The surface this binder covers on Lactobacillaceae adenosylcobinamide kinase has three parts: a loop rich in glycine and greasy side chains, a helix carrying charged and polar groups, and a largely hydrophobic patch of strands. A 91-residue minibinder lies across them, using mainly its first helix and a long loop.

Target sequence: MQQGELVLVLGGAKSGKSEFAEKLYAPQDNICYIATGVLQSSDPEMKLRILKHQQRRSSHWQTREQYQNIAQLISQKPRTGYILDDVTMAVTNVFYDLLKNKVKAKQIDDYLDSLSITDLNQLKSSILSQWQQLIEAQKLQHQSLVLVSNEVGLGIVPVTKQTRVLRDLYGEVNQVLAQAADIVYFVVSGIPLKIK

Starting binder: SEQLRAMLELAETYAREYEALIAEIRELIARGEKFALNQGGIDPVLGTPYEGRVPPKEDGTVDGEASLAYVQRLLAKTRARIRELRAELAS

Modelled complex:
């Protein structure tokens, strides 16, 4: 990885994508690790994942737990690099934050069903624009940035509206990021495959 | 050649997933059941993004026969890629 590059690292669960992303930097580098899976006290698997990442990370690396204002973060505090782990969780968290401001959780599917195609596209565009702002900030600052994201395969999805909309968002965000990235890796069983 | 073997293993996995999806779509068509198809991902074997996607209807579901034909085309392309990778590994 050359300095100032945007790198997208894709893979499935337990593919080794996070570990590979960390290896793109040296342990002594001034790196900020952005954990987008904000802790839910009831999720023991997330707690273990965070502990594992803390044990792996160098003492020179800093950790931030956030999923909003990432473009501002990388613009105001240049570093050797950033790692965002992961894009999928950030999209999920923003999606439900936006919906919580509009309706109660049990009404989300009814609310989404009530939206015209134009309104639905505007909702999606508001989330997509945050990633476009991040890309613009990365390119303007020439800031090394590694994005870890889950691959969203081709498949049958439930008819429930929120699941369909969310999976569409994951795919659309990944495509925007892959188009903007200088390098795209797909990690399979710990082996990184460069696909761009 | 570690990269080529990993790509071949990935391609073989995707072919099996497409075969399973084709079978699932056929069952849904036979039962007259509506379904949605997630088509927005990145296919690392075929060089992404997915091309020739089936347009969703207003309710978010897709035409069953069009979906079957689409996944059959993806499977055919994936099988061609597997043959190329196997030939490259043999040379």
């Amino acid at each position: 990885m050359q300095q100032g590059e945007l790198v997208l690292v894709l893979g499935g669960a337990k593919s080794g994508k996070s570990e590979f992303a960390e290896k793109l930097y040296a342990p002594q580098d001034n790196i900020c690790y952005i954990a987008t899976g904000v802790l839910q006290s009831s999720d023991p698997e997330m707690k273990l994942r965070i502990l594992k990442h803390q044990q792996r990370r160098s003492s020179h690396w800093q950790t931030r737990e956030q999923y909003q204002n990432i473009a501002q973060l990388i613009s105001q505090k240049p570093r050797t690099g950033y790692i965002l782990d992961d894009v999928t969780m950030a999209v999920t968290n923003v999606f439900y934050d936006l919906l919580k401001n509009k309706v109660k959780a049990k009404q989300i599917d009814d609310y989404l069903d009530s939206l015209s195609i134009t309104d639905l596209n505007q909702l999606k565009s508001s989330i997509l624009s945050q990633w476009q702002q991040l890309i613009e900030a990365q390119k303007l600052q020439h800031q090394s940035l590694v994005l870890v994201s889950n691959e969203v395969g081709l498949g049958i999805v439930p008819v429930t509206k929120q699941t369909r909309v969310l999976r569409d968002l994951y795919g659309e965000v990944n495509q925007v990021l892959a188009q903007a990235a200088d390098i795209v890796y797909f990690v399979v069983s710990g082996i990184p495959l460069k696909i761009k | 050649s570690e990269q080529l073997r990993a790509m071949l293993e990935l391609a073989e996995t995707y072919a099996r997933e497409y075969e399973a999806l084709i079978a699932e779509i056929r069952e849904l068509i036979a039962r007259g059941e509506k379904f949605a198809l997630n088509q927005g991902g990145i296919d690392p074997v075929l060089g992404t993004p997915y091309e020739g996607r089936v347009p969703p209807k207003e309710d978010g579901t897709v035409d069953g026969e069009a979906s079957l034909a689409y996944v059959q085309r993806l499977l055919a392309k994936t099988r061609a890629r597997i043959r190329e990778l196997r030939a490259e590994l043999a040379s």

Every structure and change in binding here comes from a computer model, not an experiment. Residues numbered above 100 are the target's, and the rest are the binder's unless stated. Each step combines several replacements, so none can take sole credit or blame.

## Step 1: Positions 37 and 60

Q: Loop residue L37 rests on the target's L154 and G155, while G60 grazes R164. What does L37→G/G60→A do?

A: It ranks far worse than the start, and the model cannot place it reliably. Glycine probably leaves the target loop without its hydrophobic cover.

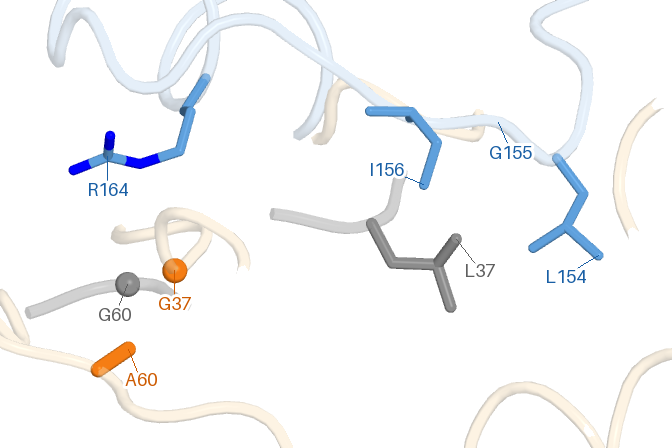
L37→G/G60→A laid onto the earlier pose near L154, G155, I156 and R164, with old side chains gray, new ones orange and target residues blue. Throughout, dashed lines are the polar contacts of just the one model drawn; only those that persist from model to model count as bonds in the text.

## Step 2: Positions 2, 7 and 40

Q: In the first helix, E2 contacts I191 and M7 contacts L193, while loop G40 hydrogen-bonds to Q175 through its backbone. How does E2→R/M7→W/G40→N fare?

A: The calculation favors it, making it the best design so far. R2 only brushes I191, but W7 adds I195, and N40 keeps the backbone bond while reaching G171 and E172. Wider coverage may explain the gain.

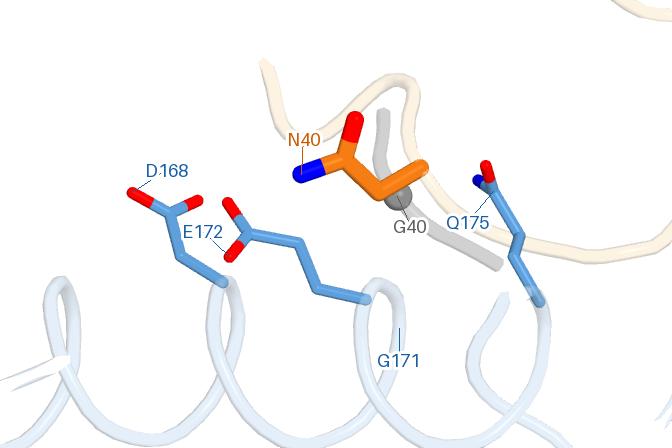
G40→N beside D168, G171, E172 and Q175.

## Step 3: Positions 9, 38 and 53

Q: Helix residue E9 touches V188 and hydrogen-bonds to S189. Loop N38 bonds to the G153 and G155 backbones and meets R167, while R53 grazes Q175. What about E9→D/N38→D/R53→E?

A: This ranks worse and is dropped. D9 and E53 make no lasting contact. D38 forms a salt bridge with R167 but sits near D168, whose like charge may cancel the benefit.

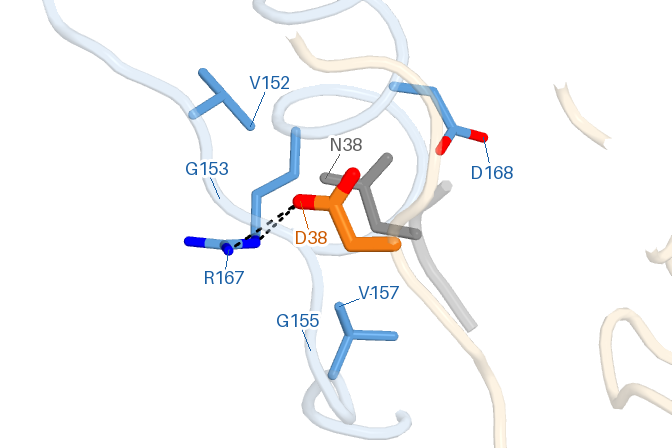
N38→D near G153, G155, R167 and D168.

## Step 4: Positions 9, 21 and 39

Q: E9 bonds to S189, helix residue L21 covers L154, G155 and I156, and loop Q39 touches L154. What follows from E9→K/L21→W/Q39→M?

A: A far poorer predicted binder, which is discarded. K9 keeps the bond and W21 the same partners, but M39 hardly reaches L154 and Y18 leaves it. The bulky tryptophan may displace its neighbors.

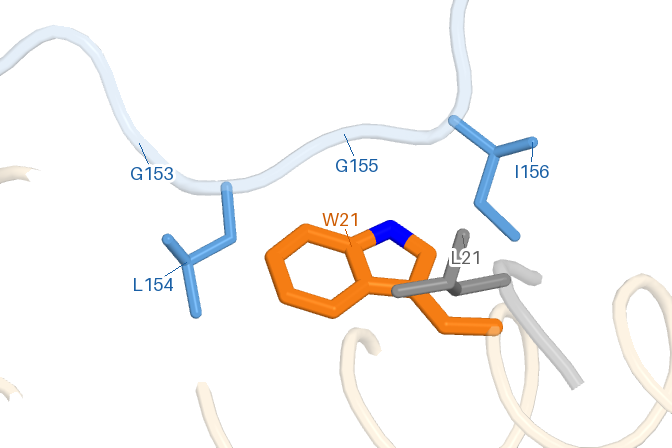
L21→W against L154, G155 and I156.

## Step 5: Positions 24, 37 and 53

Q: Helix residue E24 leans on I156, L37 spans L154 to I156, and R53 skims Q175. Where does E24→L/L37→F/R53→K rank?

A: Worse, so it is set aside. All three positions keep their partners, and the contacts do not explain the decline.

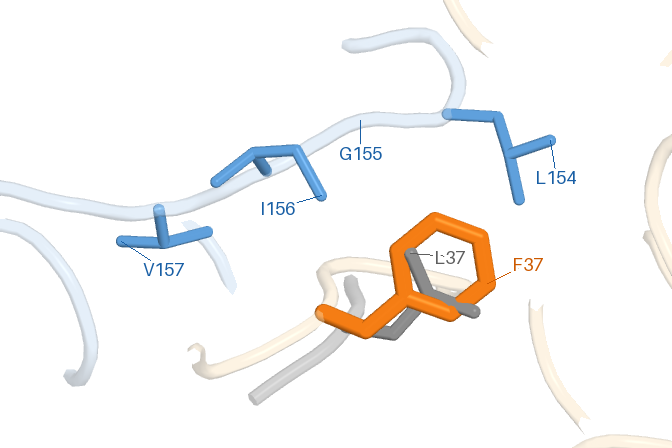
L37→F beside L154, G155 and I156.

## Step 6: Positions 38 and 55

Q: N38 meets G153, G155 and R167, while loop P55 has no regular partner. How does N38→G/P55→E compare?

A: It is a better predicted binder and is carried forward. G38 keeps only the backbone bond to G155, and E55 stays off the target. Nearby, N40 gains a hydrogen bond to D168, and G41 and P49 engage Q175. Glycine's flexibility may let the loop settle against the target helix.

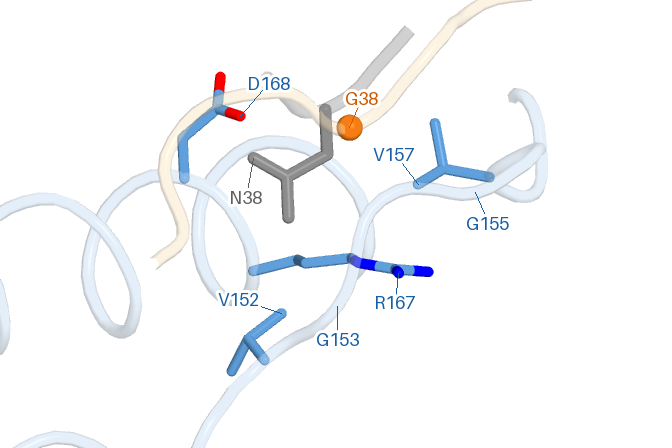
N38→G near G153, G155, R167 and D168.

## Step 7: Positions 36 and 74

Q: Loop A36 pairs backbones with V157, and L74 in the second helix just reaches L154. What happens with A36→M/L74→F?

A: The calculation disfavors it, and it is not kept. M36 adds packing against V157 and R164, and F74 against L154. However, L37 leaves L154 and N40 loses its bonds to D168 and Q175, suggesting that the added bulk shifts the loop.

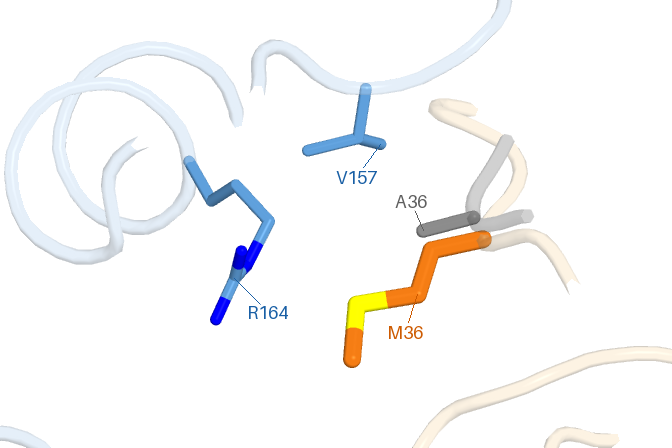
A36→M beside V157 and R164.

## Step 8: Positions 37, 42 and 53

Q: L37 covers L154 and G155, loop I42 lies against N174 and Q175 with a backbone bond to E151, and R53 grazes Q175. How does L37→V/I42→L/R53→Y do?

A: It ranks worse and is dropped. V37 loses G155, L42 makes only glancing contacts, and Y53 has no stable partner. Length and branching seem to matter even among similar hydrophobic residues.

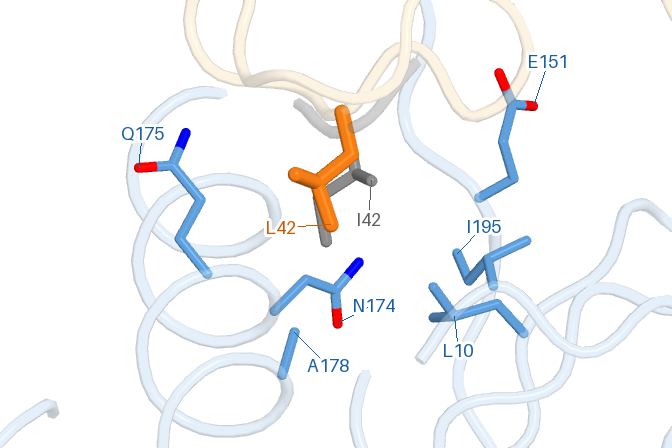
I42→L among the target's L10, E151, N174, Q175 and A178.

## Step 9: Positions 3, 70 and 77

Q: Q3 hydrogen-bonds to the P192 backbone. In the second helix, Y70 touches L154 and K77 is off the interface. What does Q3→E/Y70→M/K77→L bring?

A: A better predicted binder, now the best design so far. E3 gives up the bond and brushes L193, M70 stays on L154, and L77 remains clear of the target. N40 also loses its D168 bond, so the contacts leave the gain unexplained.

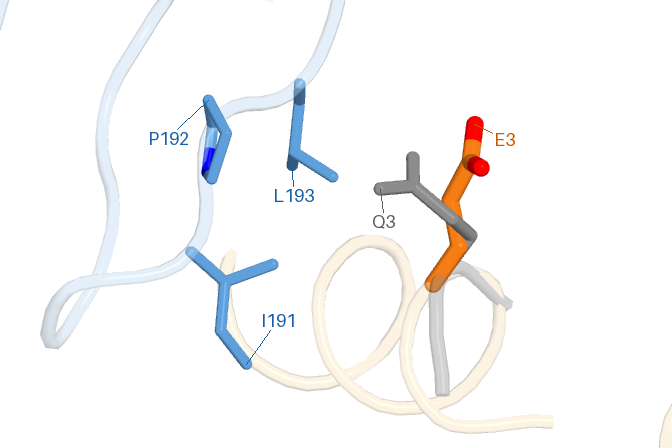
Q3→E near I191, P192 and L193.

## Step 10: Positions 24, 36 and 42

Q: E24 contacts I156, A36 pairs with V157, and I42 sits on N174 and Q175. What comes of E24→F/A36→K/I42→M?

A: It ranks far worse, with no dependable docking, and is discarded. Larger or longer side chains at these sites may disturb a close fit.

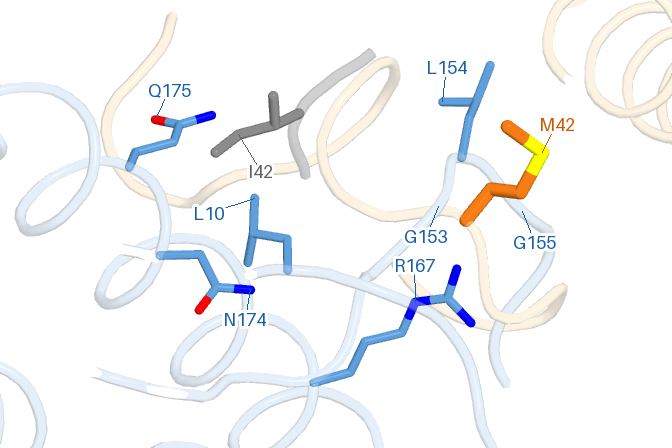
I42→M laid onto the earlier pose near the target's L10, N174 and Q175.

## Step 11: Positions 34, 47 and 66

Q: Loop residues K34 and G47 and second-helix A66 all lack lasting target contacts. How does K34→R/G47→A/A66→K rank?

A: About level, so the best design so far stands. A47 grazes I195 and E9 loses its S189 bond, while R34 and K66 stay off the target, probably leaving the interface much as it was.

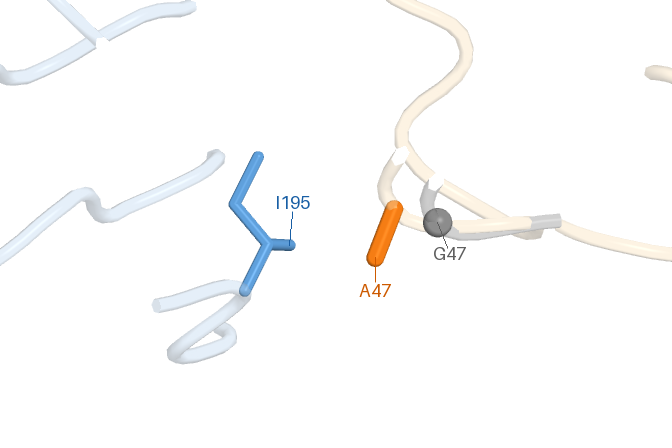
G47→A near I195.

## Step 12: Positions 24, 59 and 60

Q: E24 rests on I156, while loop residues D59 and G60 lightly touch R164. What about E24→Y/D59→Y/G60→D?

A: The calculation strongly disfavors it, and it is dropped. Y24 keeps I156 and Y59 lies against R164, but D60 finds no partner. L28 loses I156 and N40 loses E172, hinting that the new side chains unseat existing contacts.

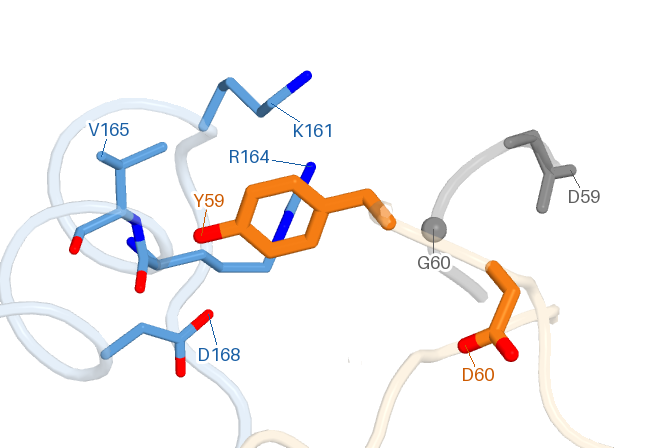
D59→Y/G60→D near K161, R164, V165 and D168, with the old binder laid onto the new pose.

## Step 13: Positions 10, 24 and 28

Q: Along the first helix, L10 meets F186 and V188, while E24 and L28 meet I156. How does L10→Q/E24→V/L28→D fare?

A: It is a far poorer predicted binder, with an uncertain placement, and is not kept. Polar groups probably suit these greasy patches less well than the two leucines did.

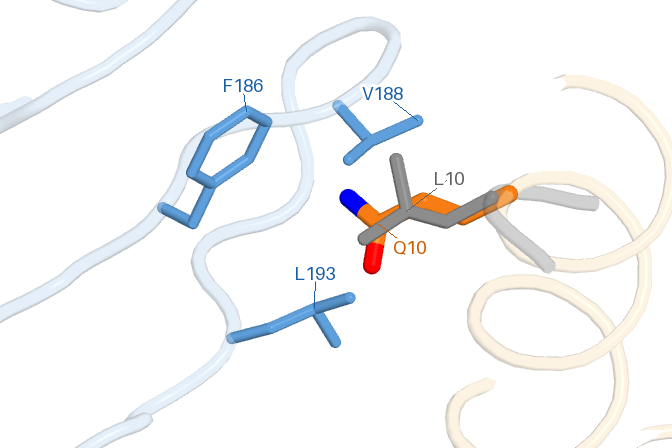
L10→Q laid onto the earlier pose beside F186, V188 and L193.

## Step 14: Positions 9, 10 and 37

Q: E9 bonds to S189, L10 touches F186 and V188, and L37 covers L154 and G155. What does E9→S/L10→M/L37→F do?

A: It ranks worse and is set aside. F37 adds I156, but S9 loses the bond, M10 trades F186 for L193, and N40 stops packing against E172. Leaving F186 may be part of the cost.

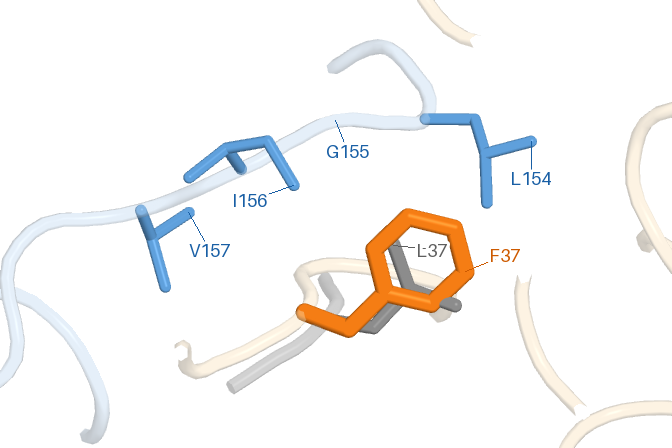
L37→F against L154, G155 and I156.

## Step 15: Positions 3, 14 and 44

Q: E3 brushes L193, helix residue Y14 hydrogen-bonds to E151, and loop P44 lies on F186 and I195. What follows from E3→D/Y14→F/P44→K?

A: The variant is heavily disfavored by the calculation and dropped. D3 still grazes L193. F14 touches F186 but lacks the hydroxyl that bonded to E151, and K44 leaves the hydrophobic strands. Either loss could matter.

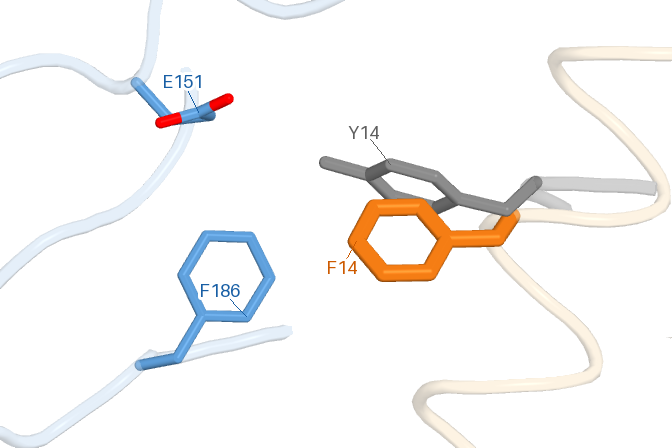
Y14→F beside E151 and F186.

## Step 16: Positions 2 and 36

Q: R2 skims I191, and A36 pairs backbones with V157. How does R2→H/A36→E compare?

A: It is a poorer predicted binder and is discarded. H2 still skims I191, and E36 keeps the pairing while adding packing on V157. The contacts give no clear reason, though every variant that enlarges position 36 has ranked worse.

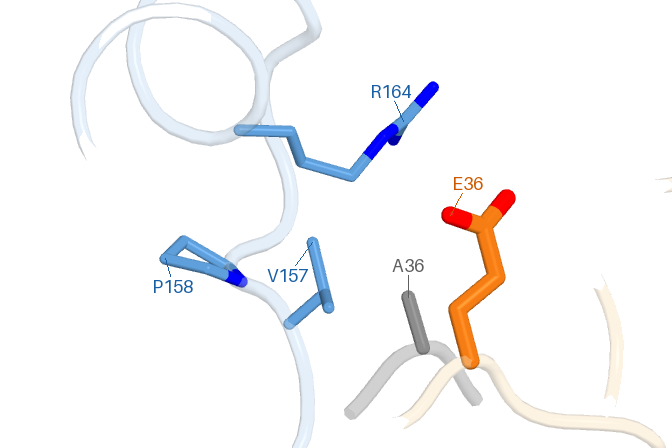
A36→E near V157, P158 and R164.

## Step 17: Positions 7, 47 and 72

Q: W7 covers L193 and I195, while G47 and second-helix Q72 have no regular target partner. Where does W7→M/G47→A/Q72→E rank?

A: Better, and it becomes the best design so far. The restored M7 keeps L193, A47 takes over I195, and N40 bonds to the D168 backbone. E72 stays off the target. G47→A brought no gain in step 11, so perhaps it helps only once the tryptophan makes room.

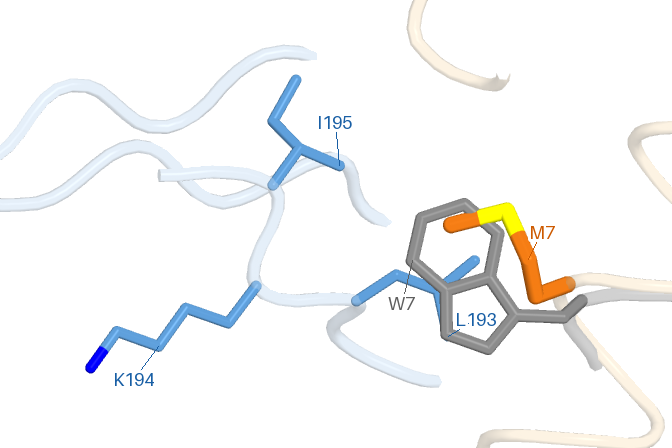
W7→M beside L193, K194 and I195.

## Step 18: Positions 44, 50 and 58

Q: In the loop, P44 rests on F186, Y50 lies against G153 and L154 and bonds to the L154 backbone, and E58 grazes I117. What happens with P44→L/Y50→H/E58→L?

A: It ranks far worse, cannot be positioned with confidence, and is dropped. Histidine may be too short to replace the tyrosine, and losing proline may loosen the loop.

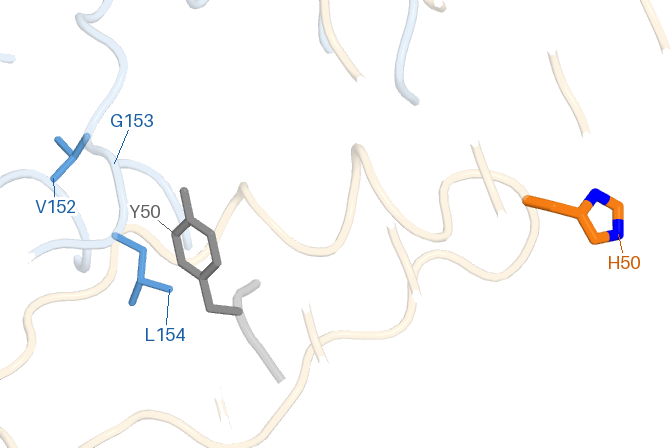
Y50→H laid onto the earlier pose near V152, G153 and L154.

## What this target wants

The overall best design comes from step 17 and builds on steps 2, 6 and 9. It ranks far better than the start, and its predicted interface is confident.

Final binder: SRELRAMLELAETYAREYEALIAEIRELIARGEKFALGQNGIDPVLATPYEGRVEPKEDGTVDGEASLAMVERLLALTRARIRELRAELAS

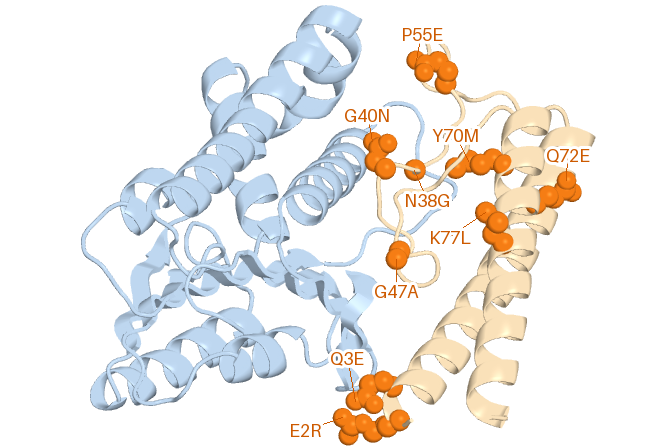
The final complex, with the target pale blue, the binder pale orange and side chains that differ from the start as orange spheres.

The predictions favor hydrophobic cover for the target's L154 to I156, supplied by Y18, L21, L28, F35, L37 and Y50. Beside these, small A36 and G38 pair backbones with V157 and G155. On the target helix, they favor a neutral polar N40 at D168 and E172, with G41, I42 and P49 around Q175. The strands take modest nonpolar side chains: A6 and M7 at L193, L10 and P44 at F186, and A47 at I195. Y14 offers a hydroxyl to E151.

With the caveat that replacements came in groups, the predictions argue against added bulk at 21, 24 and 36, an acid at 38, polar residues at 10, 28 and 44, and the substitutes tried for Y14, L37, I42 and Y50. New contacts repeatedly failed to pay when established ones slipped.